A glutamate projected from a helix of the target, a YdeI/OmpD-associated family protein, and residues from the CDR1 and CDR3 loops of a nanobody gathered around it. Every structure and binding outcome described here came from computation, not from measurement.

Target sequence: MKAYIHEAIEVEKAGLKVDVNKNIELNIPEELQKKFDEIPALKTAFEALTPGRQRAYTLYFSQAKQSKTRESRVEKYVQKILDGKGLKD

Starting nanobody: QVQLVESGGGLVQPGGSLRLSCAASGFTISKSTINWYRQVPGQGLEWVTSILPGYPPYYADSVKGRFTVSRDNPKSTVSLQMNSLKPEDTGVYYCMAVERGLPPKYHWGQGTQVTVSS

This is the structural model for those sequences.
């Protein structure tokens, strides 16, 4: 593996660690946090959304009382978030 | 020993196709999410597609309808079928596996070069 590839990987890892505190402050549901772990690009895309769009998503996901329903809601919108779109776009 | 190895890169003309393979050893790919990234010269890593266990694949807008990711768990491989290739698709393609856990484990391949040029 080339040295610059290792550097790119370490930058991605550092981004994941730094953003843990931000997730806690935004009250990110665990089901969304798990998706961020699986798809680091999803976290990047979510953080590039406006704060209003971020809040709209987290409120929508968190309204469900059951984890299975929150997981289903998150999965439904993964592609839309990756596309840089808000909940109603 | 944990490894991911990409293969199938090469030189192809615009409009052509390539099929990339990402082969895993030393861990359970069937329980892992596979992400594809590409490194375009002079730019950072660009996410291309992700395939999770039990979920439909997700695609970057720039590749939707042209690229198809699939997994073959018995063979411990993931394939990326790239159709209608454009010069903009040129880059080094990396697969990255995420083993679920607390914390999750990340495995990167070494990359395979794709060049789309006349």
């Amino acid at each position: 593996m080339k040295a610059y590839i290792h550097e790119a990987i370490e930058v991605e890892k550092a981004g994941l660690k730094v953003d843990v505190n931000k997730n806690i402050e935004l009250n990110i549901p665990e089901e969304l946090q798990k998706k961020f772990d699986e798809i680091p690009a999803l976290k990047t895309a979510f953080e590039a959304l406006t704060p209003g769009r971020q809040r709209a998503y987290t409120l929508y996901f968190s309204q469900a009382k059951q984890s299975k329903t929150r997981e289903s809601r998150v999965e439904k919108y993964v592609q839309k978030i990756l596309d840089g779109k808000g909940l109603k776009d | 020993q944990v490894q991911l190895v990409e293969s199938g890169g090469g030189l192809v003309q615009p409009g052509g196709s390539l099929r990339l393979s990402c082969a895993a050893s030393g861990f359970t790919i069937s329980k892992s999410t596979i992400n594809w990234y590409r490194q375009v010269p002079g730019q950072g890593l660009e996410w291309v597609t992700s395939i999770l266990p039990g979920y439909p694949p997700y695609y970057a807008d720039s590749v939707k309808g042209r690229f198809t990711v699939s997994r073959d768990n018995p063979k411990s491989t993931v394939s990326l079928q790239m159709n209608s290739l454009k010069p903009e698709d040129t880059g080094v393609y990396y697969c990255m596996a995420v083993e679920r856990g607390l914390p999750p484990k990340y495995h990167w391949g070494q990359g395979t070069q794709v060049t789309v040029s006349s």

Residues are numbered sequentially along each chain, not by an antibody scheme. The glutamate was target Glu38, with Asp37, Ile39 and Pro40 beside it. The binder's CDR2 reached from this stretch to a second target helix bearing Glu75, Val78, Gln79 and Leu82. Each variant carried replacements in the binder and was compared with the baseline, the best design up to that point, which at first was the starting nanobody.

## Variant 1: N35T+Y106Q

Binder Asn35 in CDR1 hydrogen-bonded to the backbone of target Glu38, and binder Tyr106 in CDR3 to that of target Asp37. With threonine and glutamine in their places, computed binding went down. Thr35 kept no steady contact and Gln106 only grazed target Pro40. Binder Thr33, Ser50 and Lys64 lost interactions too. The shorter side chains probably could not reach the backbone.

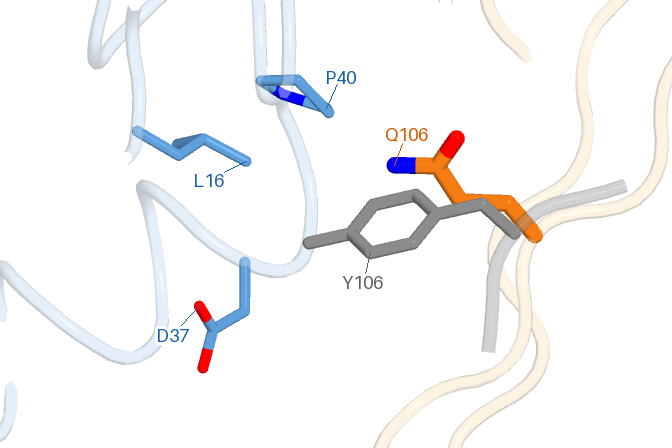
Y106Q near target Leu16, Asp37 and Pro40, with the old side chain gray, the new one orange and target residues blue. These views use one predicted model apiece and draw its polar contacts as dashes; the description keeps to bonds found in a majority of the models.

## Variant 2: L52F+R100I

In CDR2, binder Leu52 lay against target Lys35, Glu38 and Ile39; in CDR3, Arg100 formed a salt bridge with target Glu38. The predicted effect of replacing them was strongly negative. Phe52 merely brushed target Lys35, while Ile100 touched Glu38 but could not pair with its charge. A poorly fitting ring and the missing salt bridge may both have contributed.

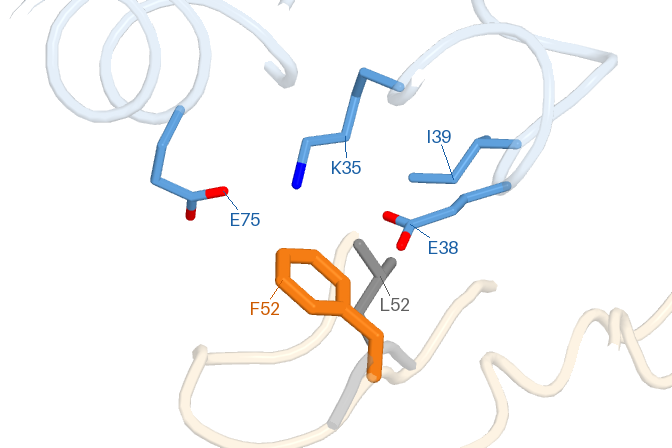
L52F beside target Lys35, Glu38, Ile39 and Glu75.

## Variant 3: S50G+Y55F

Both replacements fell in CDR2, where Ser50 touched target Ile39 and Tyr55 rested on target Glu75 while hydrogen-bonding to Glu71. Computed binding dropped sharply, and no reliable pose emerged. Glycine leaves no side chain to cover Ile39, and phenylalanine lacks tyrosine's hydroxyl, but their separate effects could not be read.

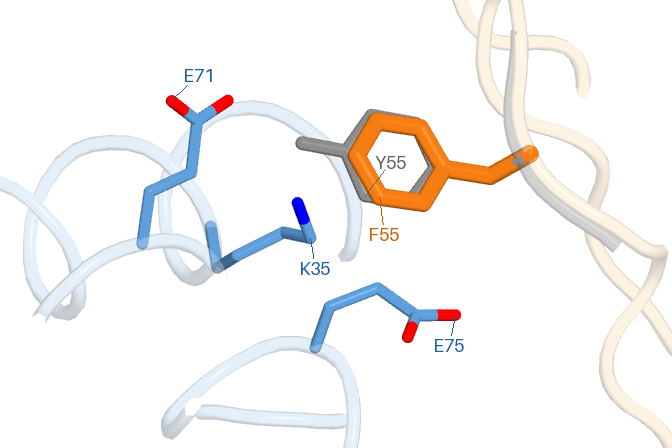
Y55F, placed on the baseline pose, with target Lys35, Glu71 and Glu75.

## Variant 4: N35E+Y58F+P104K

Binder Tyr58 in CDR2 spanned target Ile39, Val78, Gln79 and Leu82 and hydrogen-bonded to Glu75. It was replaced along with Asn35, the partner of the target Glu38 backbone, and Pro104, which met target Asp37 from CDR3. The set was predicted to weaken binding greatly, leaving the pose uncertain. A new carboxylate near an acidic stretch, a missing hydroxyl and a less rigid loop were all possible causes.

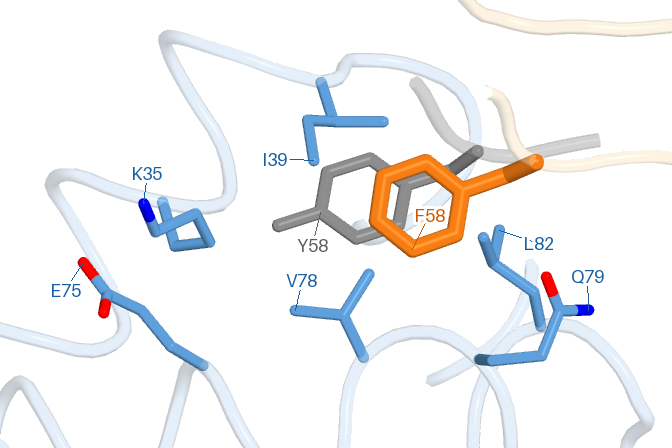
Y58F among target Ile39, Glu75, Val78, Gln79 and Leu82.

## Variant 5: N35D+Y55P+R100H

Binder Asn35 and Arg100 held target Glu38 by its backbone and its charge, and Tyr55 contacted target Glu71 and Glu75. Computed binding went far down, with no dependable placement of the nanobody. Aspartate lacks asparagine's hydrogen-bond donor and histidine is mostly neutral, so both holds on Glu38 may have suffered. Proline could also have distorted CDR2.

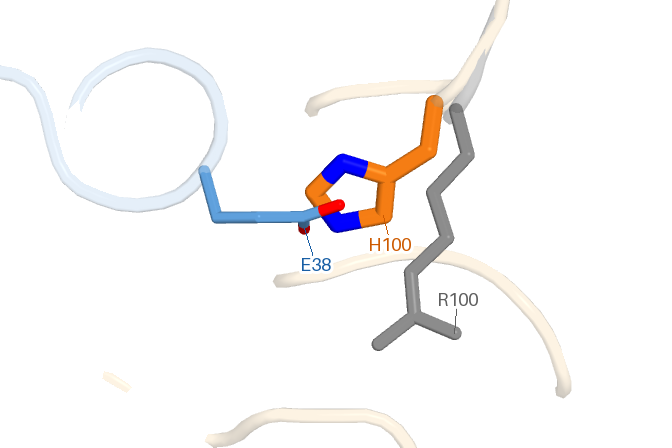
R100H, placed on the baseline pose, with target Glu38.

## Variant 6: T33R+N35L+Y106K

Binder Thr33 in CDR1 hydrogen-bonded to target Glu38, while Asn35 and Tyr106 bonded to the target backbone at Glu38 and Asp37. The predicted effect was negative and large, and the complex could not be modelled with confidence. Positive charges might seem suited to acidic neighbors, but they probably could not substitute for precisely placed hydrogen bonds. Leucine's side chain can form none.

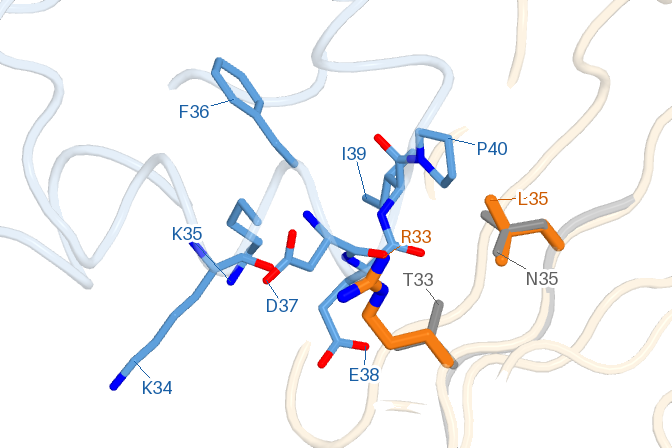
T33R and N35L, placed on the baseline pose, along target Asp37, Glu38, Ile39 and Pro40.

## Variant 7: Y55H+Y58H+Y59H

Histidine replaced the CDR2 tyrosines: Tyr55 on target Glu75, Tyr58 across target Ile39 and the second helix, and Tyr59, whose backbone bonded to target Gln79. Computed binding fell steeply and the pose became unreliable. A backbone bond can survive a change of side chain, so a likelier cost was the smaller, more polar ring on the hydrophobic patch under position 58.

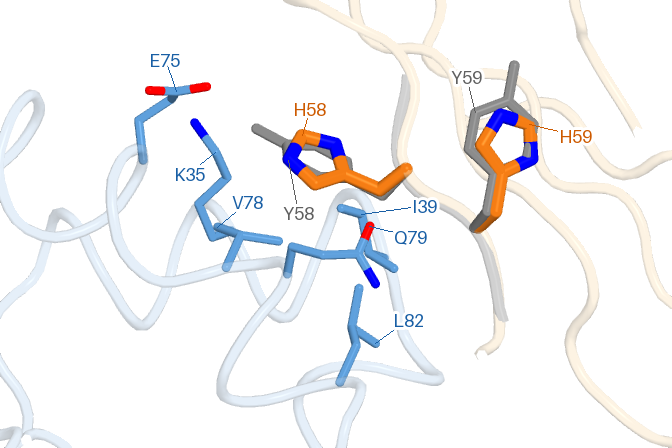
Y58H and Y59H, placed on the baseline pose, with target Ile39, Val78, Gln79 and Leu82.

## Variant 8: L52F+Y55K+Y58D

Binder Leu52 and Tyr58 both covered target Ile39, and Tyr55 leaned on target Glu75. Replacing them was predicted to weaken binding severely; no trustworthy complex resulted. Aspartate at 58 would bring a negative charge against hydrophobic side chains and close to target Glu75. Any attraction from Lys55 was apparently too little to compensate.

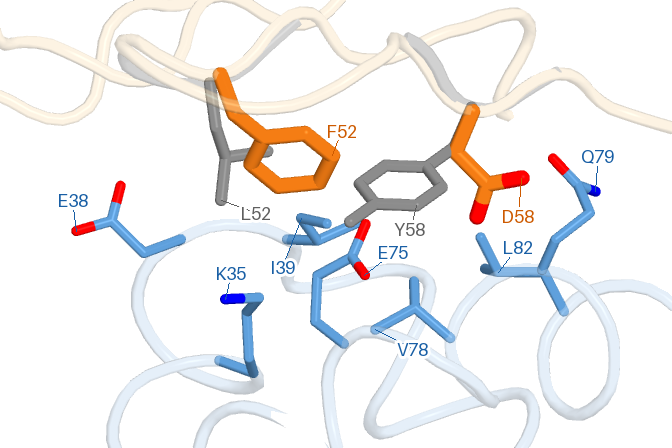
Y58D and L52F, placed on the baseline pose, with target Lys35, Ile39, Glu75 and Leu82.

## Variant 9: T33Q+Y59T+R100K

Binder Thr33 and Arg100 engaged target Glu38, and the backbone of Tyr59 bonded to target Gln79. Computed binding went down markedly, without a well-defined pose. Glutamine remains polar and lysine remains positive, so the loss hinted that reach and shape mattered around Glu38. Thr59 may instead have unsettled CDR2.

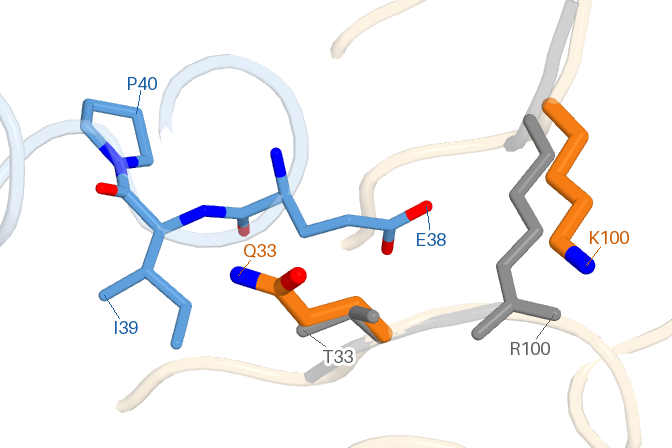
T33Q and R100K, placed on the baseline pose, with target Glu38, Ile39 and Pro40.

## Variant 10: Y55D+Y106M

Binder Tyr55 contacted target Glu71 and Glu75, and Tyr106 bonded to the backbone of target Asp37. This pair had a strongly negative predicted effect, and the nanobody's position was left in doubt. Asp55 would probably be repelled by the glutamates, and methionine has no hydroxyl to offer the backbone.

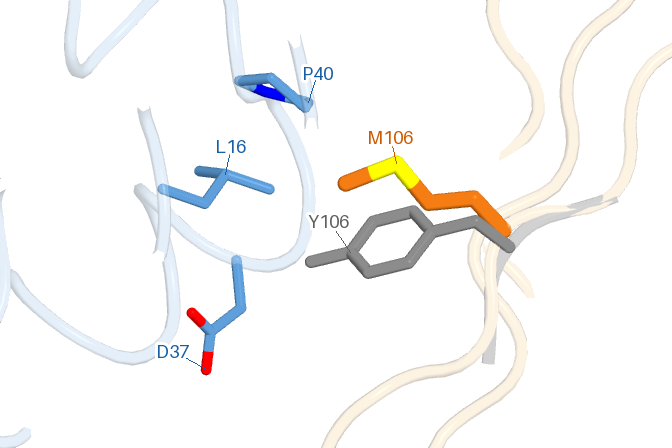
Y106M, placed on the baseline pose, with target Leu16, Asp37 and Pro40.

## Variant 11: L52H+Y58H+V98H

Binder Leu52 and Tyr58 sat over target Ile39, while Val98 in CDR3 pressed against target Glu38. With histidine at each position, computed binding was much weaker and no credible pose was found. Polar rings plausibly made poor substitutes for these largely nonpolar contacts.

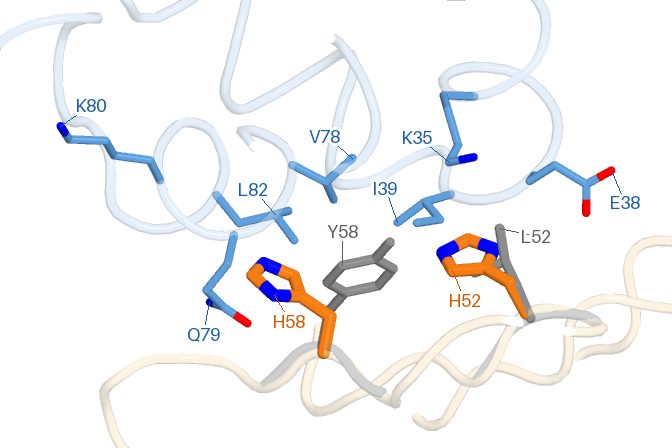
Y58H and L52H, placed on the baseline pose, with target Glu38, Ile39, Val78 and Leu82.

## Variant 12: S50I+Y58V

Binder Ser50 and Tyr58 shared target Ile39, with the tyrosine extending to the second helix. The replacements were predicted to weaken binding substantially, and the modelled arrangement was unreliable. Both new residues are hydrophobic, but valine is probably too short to span the patch as tyrosine did. Isoleucine may also have crowded position 50.

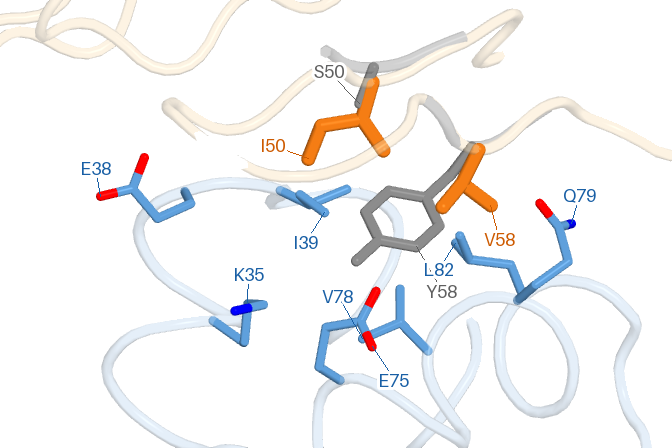
Y58V and S50I, placed on the baseline pose, with target Ile39, Val78, Gln79 and Leu82.

## Variant 13: Y58F+R100L+Y106F

Binder Tyr58 hydrogen-bonded to target Glu75, Arg100 paired with target Glu38, and Tyr106 bonded to the target Asp37 backbone. Computed binding went down heavily, with no convincing pose. The replacements kept much of the bulk while removing the polar tips, which suggested that packing alone could not hold this interface.

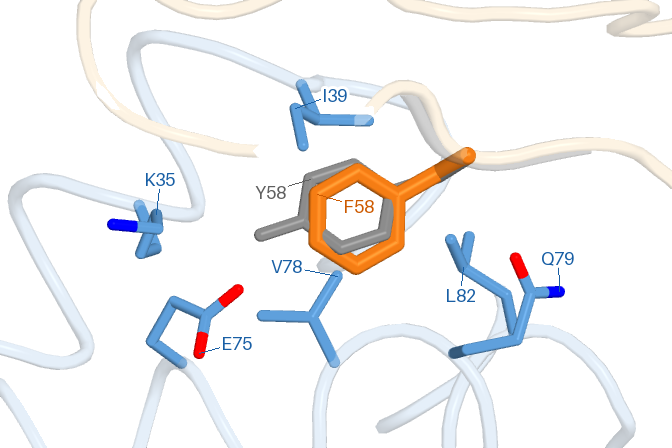
Y58F, placed on the baseline pose, with target Ile39, Glu75, Val78 and Leu82.

## Variant 14: M96V+R100H+Y106N

In CDR3, Met96 lay on target Pro40, Arg100 made the salt bridge to target Glu38, and Tyr106 reached the target Asp37 backbone. The predicted effect was negative. His100 still touched Glu38, though without the salt bridge, and neither Val96 nor Asn106 kept a stable contact. These smaller side chains seemingly stopped short of their partners.

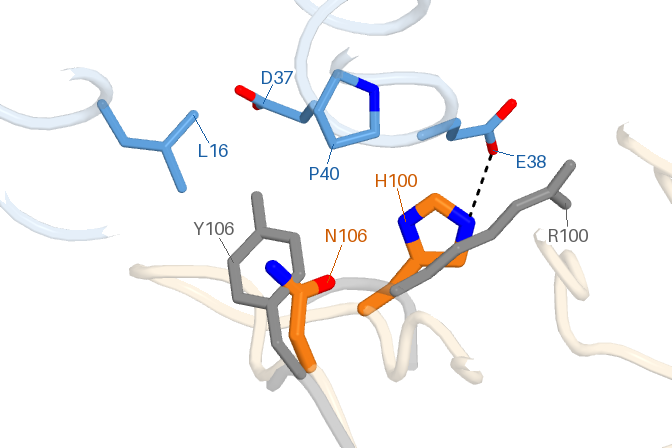
R100H and Y106N near target Asp37, Glu38 and Pro40.

## Variant 15: T33R+Y59N

Binder Thr33 both touched and hydrogen-bonded to target Glu38, and Tyr59 met target Gln79 through its backbone. A large fall in computed binding followed, and the pose could not be trusted. Arginine may have been too long for threonine's place despite its complementary charge, although Asn59 could equally have disturbed its loop.

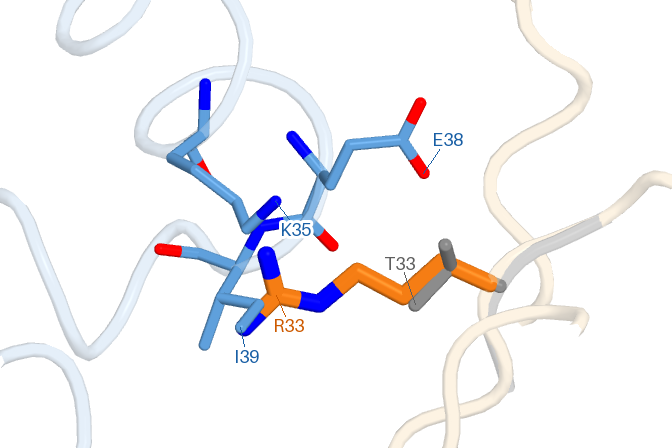
T33R, placed on the baseline pose, with target Lys35, Glu38 and Ile39.

## Variant 16: S50V+Y55L+V98N

Binder Ser50 touched target Ile39, Tyr55 contacted target Glu71 and Glu75, and Val98 rested against target Glu38. Together the replacements were predicted to strengthen binding, and this variant became the baseline.

Val50 stayed on target Ile39, probably a better match for that hydrocarbon side chain than serine. Leu55 kept the contact with target Glu75 but made no bond to Glu71, so that bond was dispensable here. Asn98 only skimmed target Asp37 and Glu38, and binder Tyr58 shifted its hydrogen bond to the backbone of target Glu75. No single replacement could be credited.

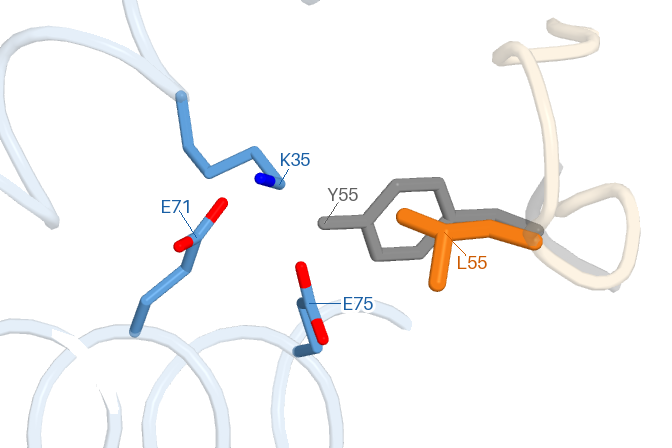
Y55L beside target Lys35, Glu71 and Glu75.

## Variant 17: V50N+L55R

In the new baseline, binder Val50 covered target Ile39 and Leu55 lay along target Glu75. Computed binding went sharply down, and no pose could be assigned confidently. Asparagine would set a polar amide against Ile39, a likely penalty. Arginine's possible attraction to the nearby glutamates did not rescue the pair.

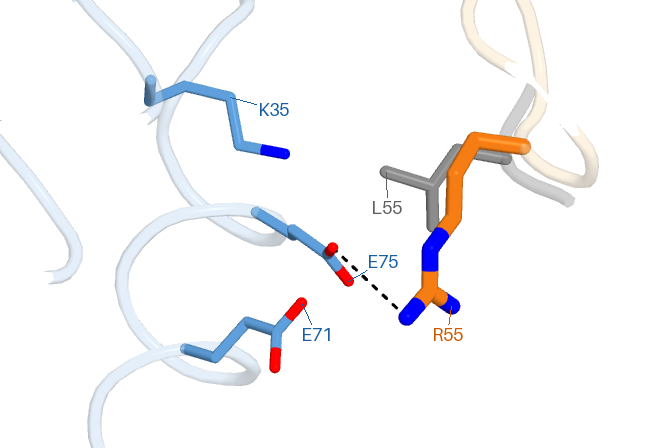
L55R with target Lys35, Glu71 and Glu75.

## Variant 18: R100N+Y106I

Binder Arg100 retained its salt bridge with target Glu38, while Tyr106 bonded to the target Asp37 backbone and now also rested on Pro40. The predicted effect of replacing both was strongly negative. Asn100 scarcely reached Glu38, and Ile106 made only a glancing contact with target Glu12. Binder Asn98 gained a hydrogen bond to the Asp37 backbone, but this apparently could not offset the lost interactions.

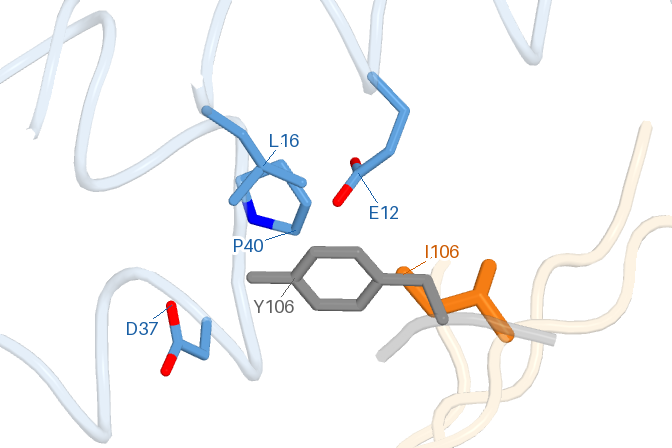
Y106I near target Glu12, Leu16, Asp37 and Pro40.

## Variant 19: N98V+L102S

Binder Asn98 lightly touched target Asp37 and Glu38, and Leu102, also in CDR3, had no lasting target contact. Computed binding went up, and both replacements were kept. The restored Val98 again sat against target Glu38, perhaps fitting its methylene groups better than asparagine had. Ser102 stayed clear of the target, so contacts did not explain any part it played.

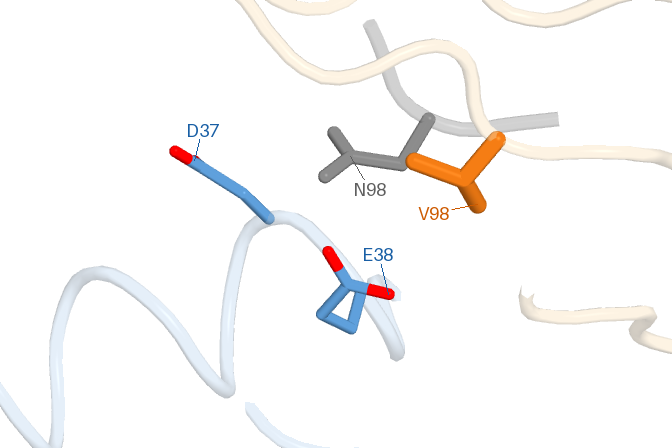
N98V beside target Asp37 and Glu38.

## The resulting design

Variant 19 was the best overall. It differed from the start by S50V+Y55L+L102S, was predicted to bind far more strongly, and had a confidently modelled interface.

Final nanobody: QVQLVESGGGLVQPGGSLRLSCAASGFTISKSTINWYRQVPGQGLEWVTVILPGLPPYYADSVKGRFTVSRDNPKSTVSLQMNSLKPEDTGVYYCMAVERGSPPKYHWGQGTQVTVSS

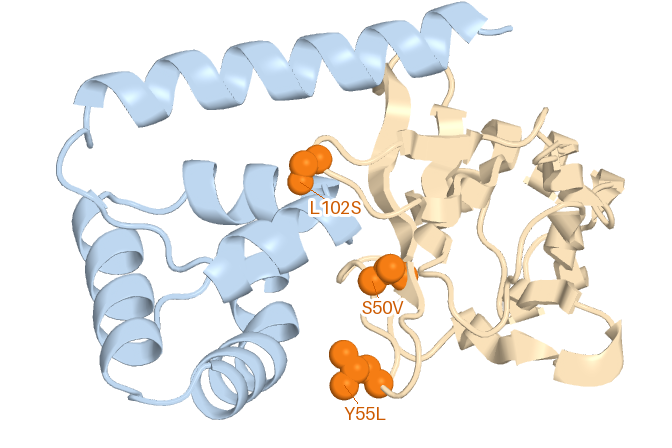
The whole final complex, with the target pale blue, the binder pale orange and side chains that differ from the start as orange spheres.

## What the target wants

The predictions favored a binder that met target Asp37 and Glu38 with well-placed polar groups: threonine at binder position 33, asparagine at 35, arginine at 100 and tyrosine at 106. Valine at 98 and methionine at 96 supplied nonpolar contact with target Glu38 and Pro40.

Over target Ile39 and the second helix, the predictions favored moderately sized aliphatic side chains at binder positions 50, 52 and 55, and a tyrosine at 58 that could both cover the hydrophobic patch and hydrogen-bond to target Glu75. The binder framework completed the interface, with Trp47 on target Ala41 and Leu82 and Lys64 paired with target Asp83.

The models disfavored variants that shortened or stripped the polar side chains around target Asp37 and Glu38, put polar groups over Ile39, or added acids near the target's own. Added positive charge was no remedy in the combinations tried. Because every variant combined replacements, these preferences are inferences about each position.